The target is a UPF0033 domain-containing protein from Sutterellaceae.

Target sequence: MSETEARLHADQEISVDGKCPEPVLKSARALRGMQSGDILKVICLDPVSVHDLKAFSDQTGNALLAQETEEAAGAVHYIHWLRKR

Starting minibinder sequence: NEREARLDRLYDRFVREWSESTSAFETSPLTRRAVREYMETFKEFIEPLEKLLKSGEEFDEEDLDLLRFLLNRAKRFYEWFKELEEEVRRAEEQ

Predicted starting complex, target first:
């Protein structure tokens, strides 16, 4: 297994199929139920989520640990890891 | 509580209306009218958010963060599309 295939731990995972602002709103809702330091993995279809979750992280202090793009079954997924502040 | 329920309804409304407006804009020809209609959607989000944040109402920190994010995002989109509307206006007049 290469280091490029290593994955971050996640305490909760959500998938968001909708467009802006749904990725942020669902991420914020999930974070509300989590403890400080917990990690949320968010899998999105909307490419705008890349910019939105970065901006959300910058404004709220929930750290954006990583973002990845994955292609599977003819679809592009935009994957984000946020740590609850 | 009533405050939390009110915010959840607002968030659900934003998801629906913002997404619908984006889809309508993305499937429309790039015209001054289409840009202006999409741009005006963001005013409809900005007004209630400003009203809530100016109300003096105490929100928990997570709701304040989210409300401020949504307000800032809507304002940035409004300004971006205001600039685009001007660019399209000039192109249509040439």
């Amino acid at each position: 297994m290469s280091e490029t295939e290593a994955r971050l731990h996640a305490d909760q995972e959500i998938s968001v199929d909708g467009k802006c602002p749904e990725p942020v709103l669902k991420s914020a809702r999930a974070l509300r139920g989590m403890q400080s330091g917990d990690i949320l993995k968010v899998i999105c279809l909307d490419p705008v989520s890349v910019h939105d979750l970065k901006a959300f992280s910058d404004q709220t202090g929930n750290a954006l640990l990583a973002q990845e793009t994955e292609e599977a079954a003819g679809a592009v997924h935009y994957i984000h890891w946020l740590r609850k502040r | 509580n009533e405050r939390e329920a009110r915010l959840d309804r607002l968030y659900d409304r934003f998801v629906r209306e913002w997404s619908e407006s984006t889809s309508a804009f993305e499937t429309s020809p790039l015209t001054r009218r289409a840009v202006r209609e999409y741009m005006e959607t963001f005013k409809e989000f900005i007004e209630p958010l400003e009203k809530l944040l100016k109300s003096g109402e105490e929100f928990d920190e997570e709701d304040l963060d989210l409300l401020r994010f949504l307000l800032n995002r809507a304002k940035r989109f409004y300004e971006w599309f205001k600039e685009l509307e001007e660019e399209v206006r000039r192109a249509e007049e040439q």

All structures and binding outcomes described here are computed, not measured.

## Variant 1: F77N

Predicted binding is improved by F77N, in the binder's third helix. The phenylalanine only grazes target C20, and the smaller, polar asparagine makes no lasting contact with the target. One turn away, binder R73 now packs against target D52, its salt-bridge partner. Removing the bulky ring may let this part of the helix settle more closely. This variant becomes the template, the design on which further changes are made.

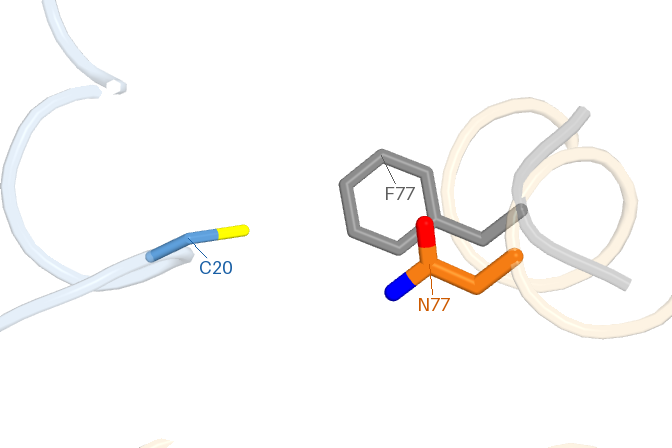
F77N near target C20, with the old side chain in gray, the new one in orange and target residues in blue. Only one of the repeated predictions is pictured each time, with dashes for its possible hydrogen bonds; some don't hold up in repeat predictions, and the text doesn't count them.

## Variant 2: D65N+L70F

D65N+L70F, both in helix 3, leaves predicted binding essentially unchanged. Binder N65 still rests against target T60 but, lacking a charge, loses the salt bridge to target R85. Phenylalanine at 70 covers target P21 and L25 as leucine does, suggesting that another large hydrophobic group can serve here. Either both changes are tolerated or their effects cancel. The template is kept.

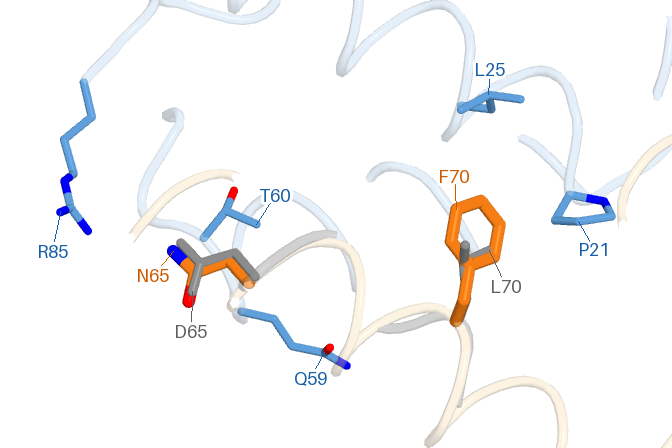
D65N+L70F with target P21, L25, Q59, T60 and R85.

## Variant 3: Y11W

In helix 1, Y11W is predicted to be neutral. Tyrosine and tryptophan both lay an aromatic ring against target L25. Around them, binder V15 gains a contact with that leucine while binder L70 loses one, so the larger ring seems to redistribute the packing without adding to it. The change is not adopted.

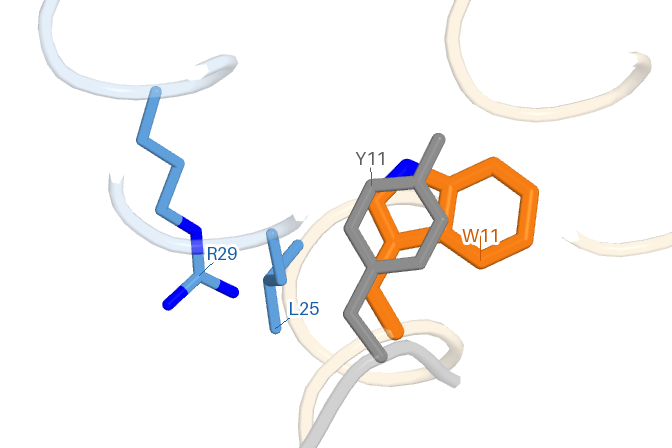
Y11W beside target L25 and R29.

## Variant 4: L70A

L70A is predicted to be strongly deleterious. In the template, this helix 3 leucine sits against target P21 and L25; with alanine, the binder cannot be placed reliably on the target. A lone methyl group is probably too short to cover that nonpolar patch, which phenylalanine reaches in variant 2. Leucine stays.

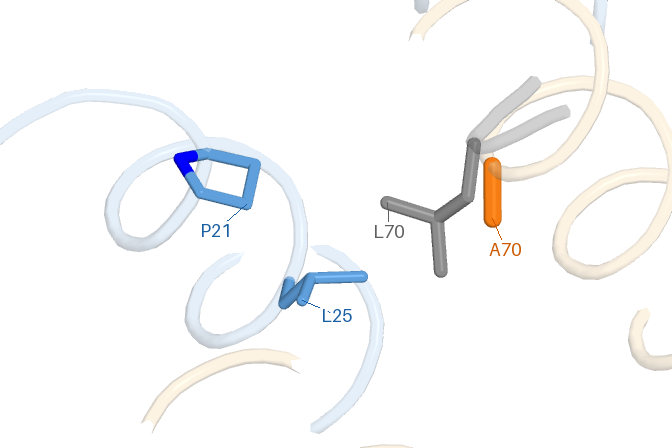
L70A facing target P21 and L25.

## Variant 5: W18I+D65Q

Predicted binding is greatly reduced with W18I+D65Q. In helix 1, tryptophan spans target C20 and P21, whereas isoleucine reaches only P21, which binder F14 now also touches. In helix 3, glutamine keeps the contact with target T60 but gives up the salt bridge to target R85. Variant 2 loses that bridge at no net cost, making W18I the likelier cause, although this pair cannot separate the two. Neither change is kept.

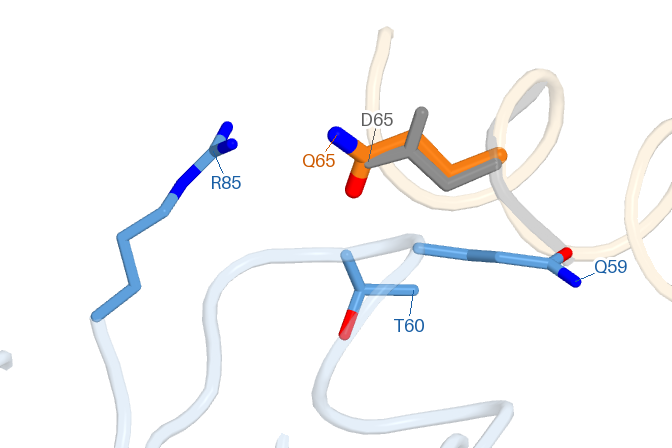
D65Q with target Q59, T60 and R85.

## Variant 6: L66Y

L66Y, in helix 3, reduces predicted binding. Leucine fits against target L25 and A28. Tyrosine keeps A28 but leaves L25, reaching target R32, F56 and T60 and hydrogen bonding to target N62. Elsewhere, binder W18 loses target C20, and binder D8 replaces binder D60 in a salt bridge with R32. The larger ring may shift the binder enough to outweigh its new contacts, and the template retains leucine.

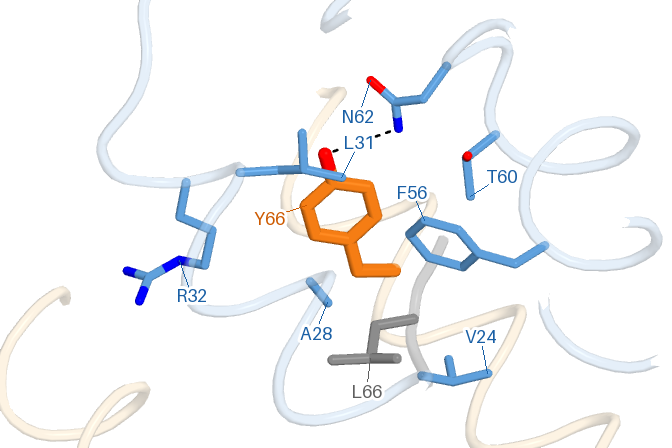
L66Y among target V24, A28, L31, R32, F56, T60 and N62.

## Variant 7: D8F

With D8F, early in helix 1, predicted binding is about the same. The aspartate forms a salt bridge with target R29, while the phenylalanine only brushes that arginine. This bridge appears dispensable, perhaps because an ion pair exposed to water often contributes little net stability. The template stays as it is.

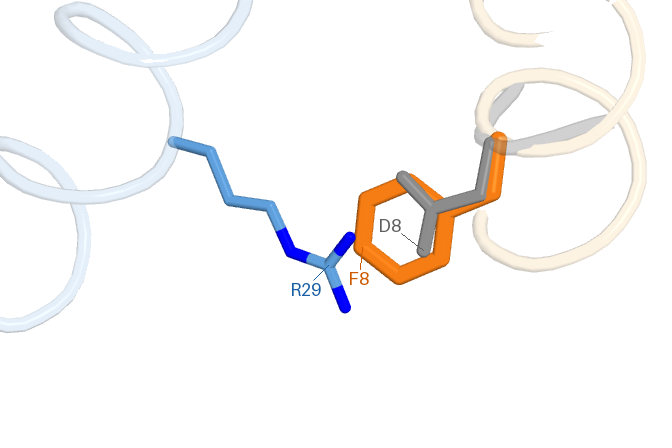
D8F next to target R29.

## Variant 8: Y11H+D65N

The combination Y11H+D65N is predicted to be highly deleterious. In the template, binder Y11 lies against target L25, and binder D65 touches target T60 and pairs with target R85. The variant yields no dependable model of the complex, so its contacts are unknown. Because D65N is tolerated alongside L70F, suspicion falls on the histidine, though the pair alone does not establish this. Both changes are dropped.

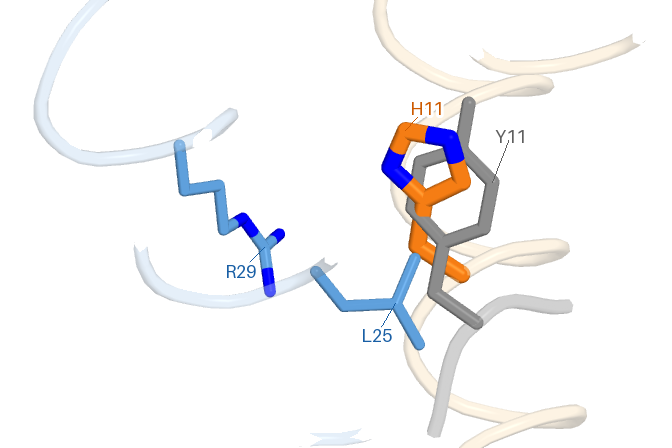
Y11H with target L25 and R29.

## Variant 9: W18L

W18L sharply reduces predicted binding. Like isoleucine in variant 5, leucine holds on to target P21 but loses target C20. Helix 3 is affected too: binder F69 loses target Q59, which binder N72 picks up, and binder L70 loses target L25. Hydrophobicity alone seems insufficient at position 18, where the broad tryptophan ring is probably needed to span both residues of the target loop. The template keeps W18.

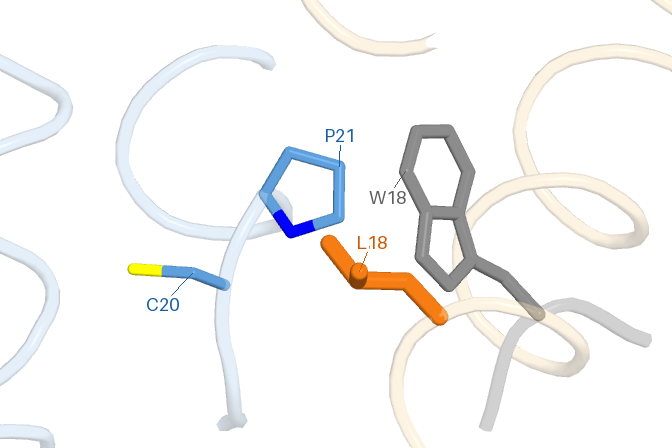
W18L at target C20 and P21, with the old binder laid onto the new pose.

## Variant 10: E62D+L70Y

Predicted binding is reduced by E62D+L70Y, both in helix 3. Binder D62 preserves the salt bridge to target K84 and adds one to R85. Binder Y70 touches target P21 and hydrogen bonds to the backbone of P21 and L25, but neither it nor binder L66 now packs against L25. Bringing a hydroxyl into this nonpolar patch may cost more than the hydrogen bonds return, although E62D could share the blame. The pair is set aside.

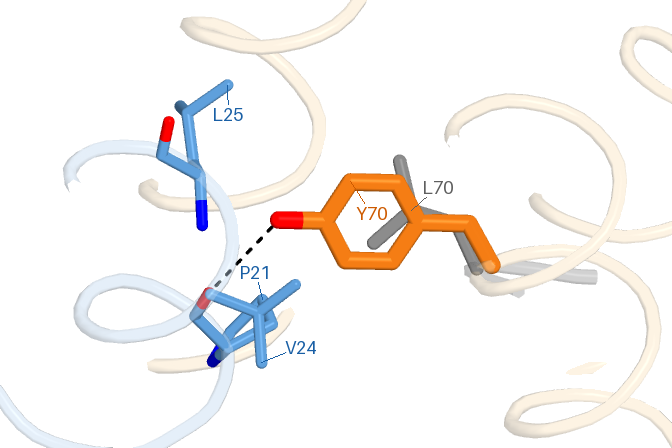
L70Y with target P21, V24 and L25.

## Variant 11: L70H

For L70H, the predicted effect is strongly deleterious. No trustworthy bound arrangement emerges to compare with leucine's packing against target P21 and L25. Histidine has a ring but is much more polar than phenylalanine. Together, the substitutions at binder position 70 suggest a need for both bulk and nonpolar character, and leucine remains in the template.

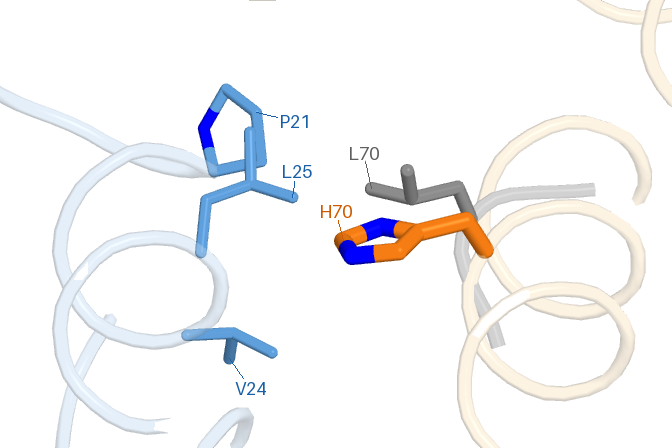
L70H near target P21, V24 and L25.

## Variant 12: Y11H

On its own, Y11H greatly reduces predicted binding. Histidine still touches target L25, binder V15 gains a contact there, and binder D8 takes over from binder D60 at target R32. These contacts do not explain so large a loss. Since tryptophan is tolerated, a larger, more hydrophobic ring may be what matters. This change would be enough to account for variant 8, and it is discarded.

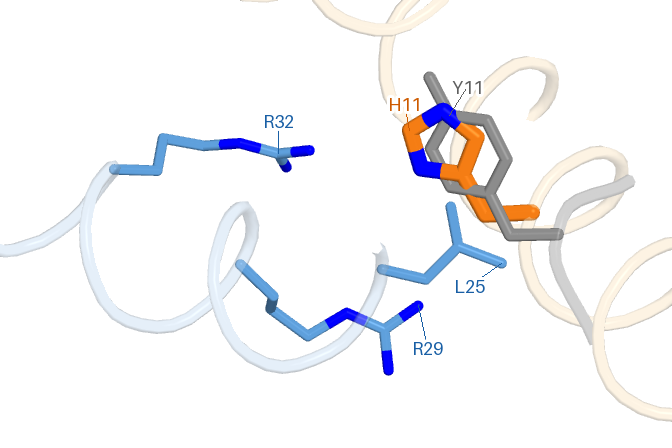
Y11H alongside target L25, R29 and R32.

## Variant 13: D12N

D12N, in helix 1, is predicted to be neutral. Binder D12 pairs with target R29 in the starting design but has no persistent contact in the current template, and asparagine only skims R29. An uncharged polar group of similar size thus seems acceptable in this setting. With nothing gained, the template keeps aspartate.

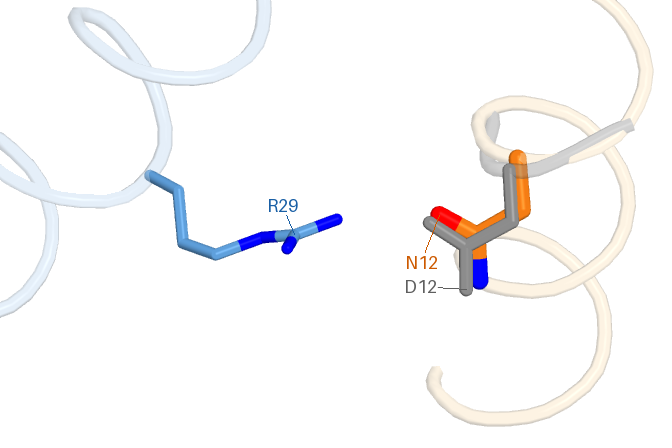
D12N beside target R29.

## Variant 14: R73L+R76Y

R73L+R76Y, in helix 3, is predicted to be beneficial. Binder R73 lies against target C20 and D52 and forms a salt bridge with the latter; leucine retains only the packing against D52. At position 76, an arginine that hardly reaches target H51 gives way to a tyrosine that rests against it.

The new ring contact may outweigh the lost bridge, and replacing two flexible, charged side chains may lower the cost of ordering them and stripping away their water. Neither change is tested alone, so the credit belongs to the pair. This variant, which also carries F77N, becomes the template.

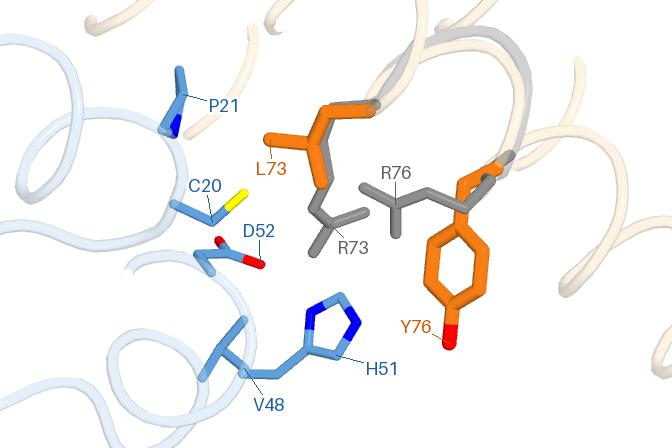
R73L+R76Y with target C20, P21, V48, H51 and D52.

## Variant 15: D12I

Predicted binding is severely reduced by D12I. In the new template, binder D12 forms a salt bridge with target R29, and with isoleucine the binder's placement becomes uncertain. Asparagine is tolerated on the previous template, so lost charge may not be the whole explanation. A branched, nonpolar side chain probably suits the space beside the arginine less well than a small polar one. D12 is retained.

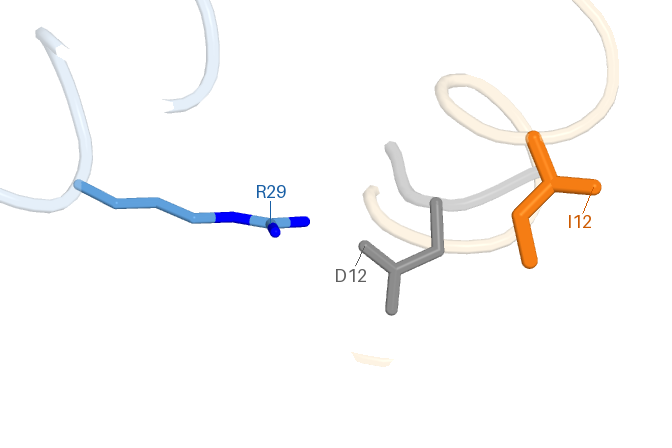
D12I next to target R29.

## Variant 16: V15T+E26K

Two helix 1 changes, V15T+E26K, are together predicted to be strongly deleterious. In the template, binder V15 packs against target E22 and binder E26 pairs with target K19; the variant gives no reliable complex. Threonine puts a hydroxyl into a packing position, while lysine would face another positive charge. Either or both could be responsible, and neither is carried forward.

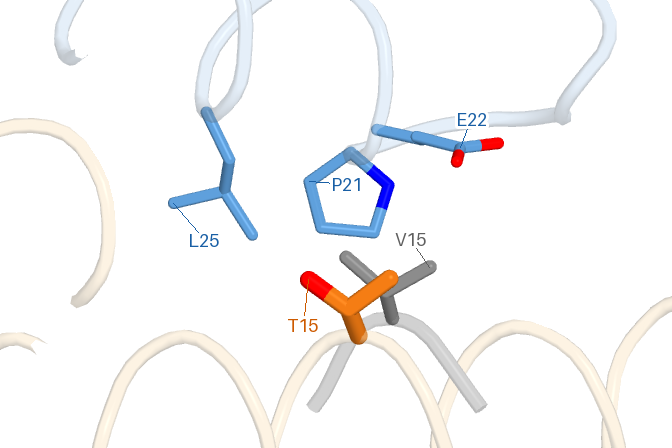
V15T with target P21, E22 and L25.

## Variant 17: S19R+E58D

S19R+E58D brings a large reduction in predicted binding. Binder S19, in helix 1, makes only glancing contact with target C20, and binder E58, in a loop, has no stable partner on the target. With no dependable structure for the variant, the contacts leave the result unexplained. One possibility is that arginine crowds the target loop or is repelled by target K19. The template is unaltered.

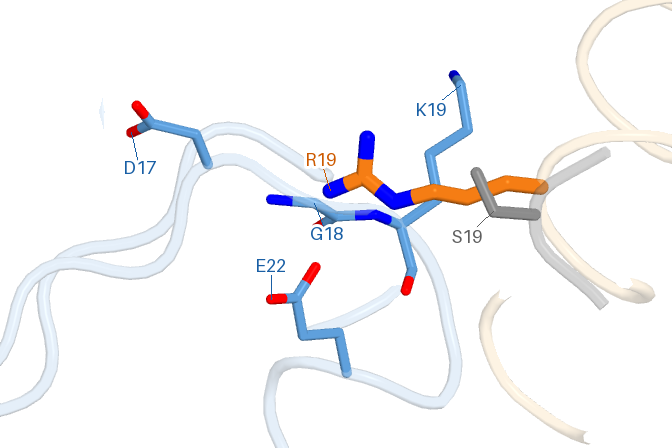
S19R near target D17, G18, K19 and E22, with the variant laid onto the earlier design's pose.

## Variant 18: K54A+F69V

With K54A+F69V, predicted binding is much reduced. Binder K54, in helix 2, makes no sustained target contact, whereas binder F69, in helix 3, nestles among target V24, A55, F56 and Q59. The variant cannot be positioned with confidence. Valine is probably too small to fill this largely hydrophobic site, although an effect of K54A cannot be excluded. Neither change is adopted.

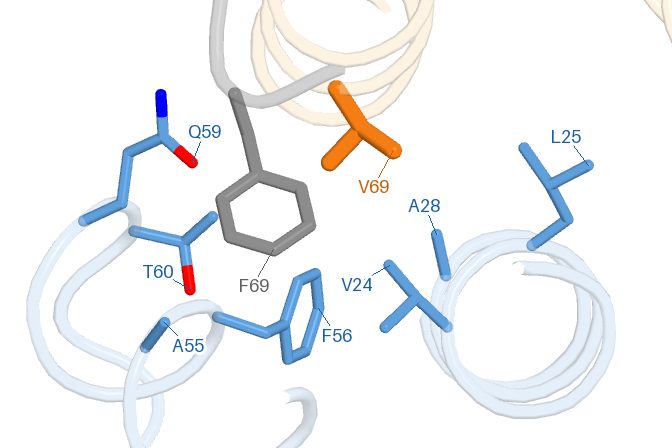
F69V among target V24, L25, A28, A55, F56, Q59 and T60.

## The final design

The best design is variant 14, carrying R73L+R76Y+F77N. Its predicted binding is greatly improved over the starting minibinder, and its interface is modelled with confidence.

Final sequence: NEREARLDRLYDRFVREWSESTSAFETSPLTRRAVREYMETFKEFIEPLEKLLKSGEEFDEEDLDLLRFLLNLAKYNYEWFKELEEEVRRAEEQ

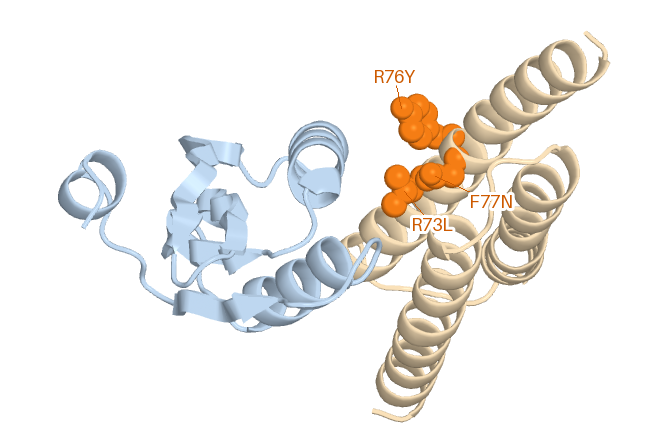
The whole final complex, with the target in pale blue, the binder in pale orange and side chains that differ from the start as orange spheres.

## What this target wants from a binder

The predictions favor a hydrophobic center built from helices 1 and 3. That means a large aromatic at binder position 11 against target L25, tryptophan at 18 across target C20 and P21, and leucine at 66 against target L25 and A28. Position 70 suits leucine, or possibly phenylalanine, beside target L25. Phenylalanine at 69 appears important for the site around target V24 and F56, though that evidence comes from a paired change. Further along helix 3, the favored residues are asparagine at 77 and, as a pair, leucine at 73 and tyrosine at 76, facing target D52 and H51.

Around this center, acidic binder residues meet target K19, R29, R32, K84 and R85. Some of their salt bridges, such as those from binder positions 8 and 65, seem dispensable, while position 12 fares best with a small polar side chain. The predictions argue against shrinking the side chains at 18 and 70, placing histidine at 11 or 70, and enlarging 66 to tyrosine. On the less certain evidence of paired changes, they also discourage valine at 69, a hydroxyl at 15 or 70, and positive charge at binder positions 19 or 26, near target K19.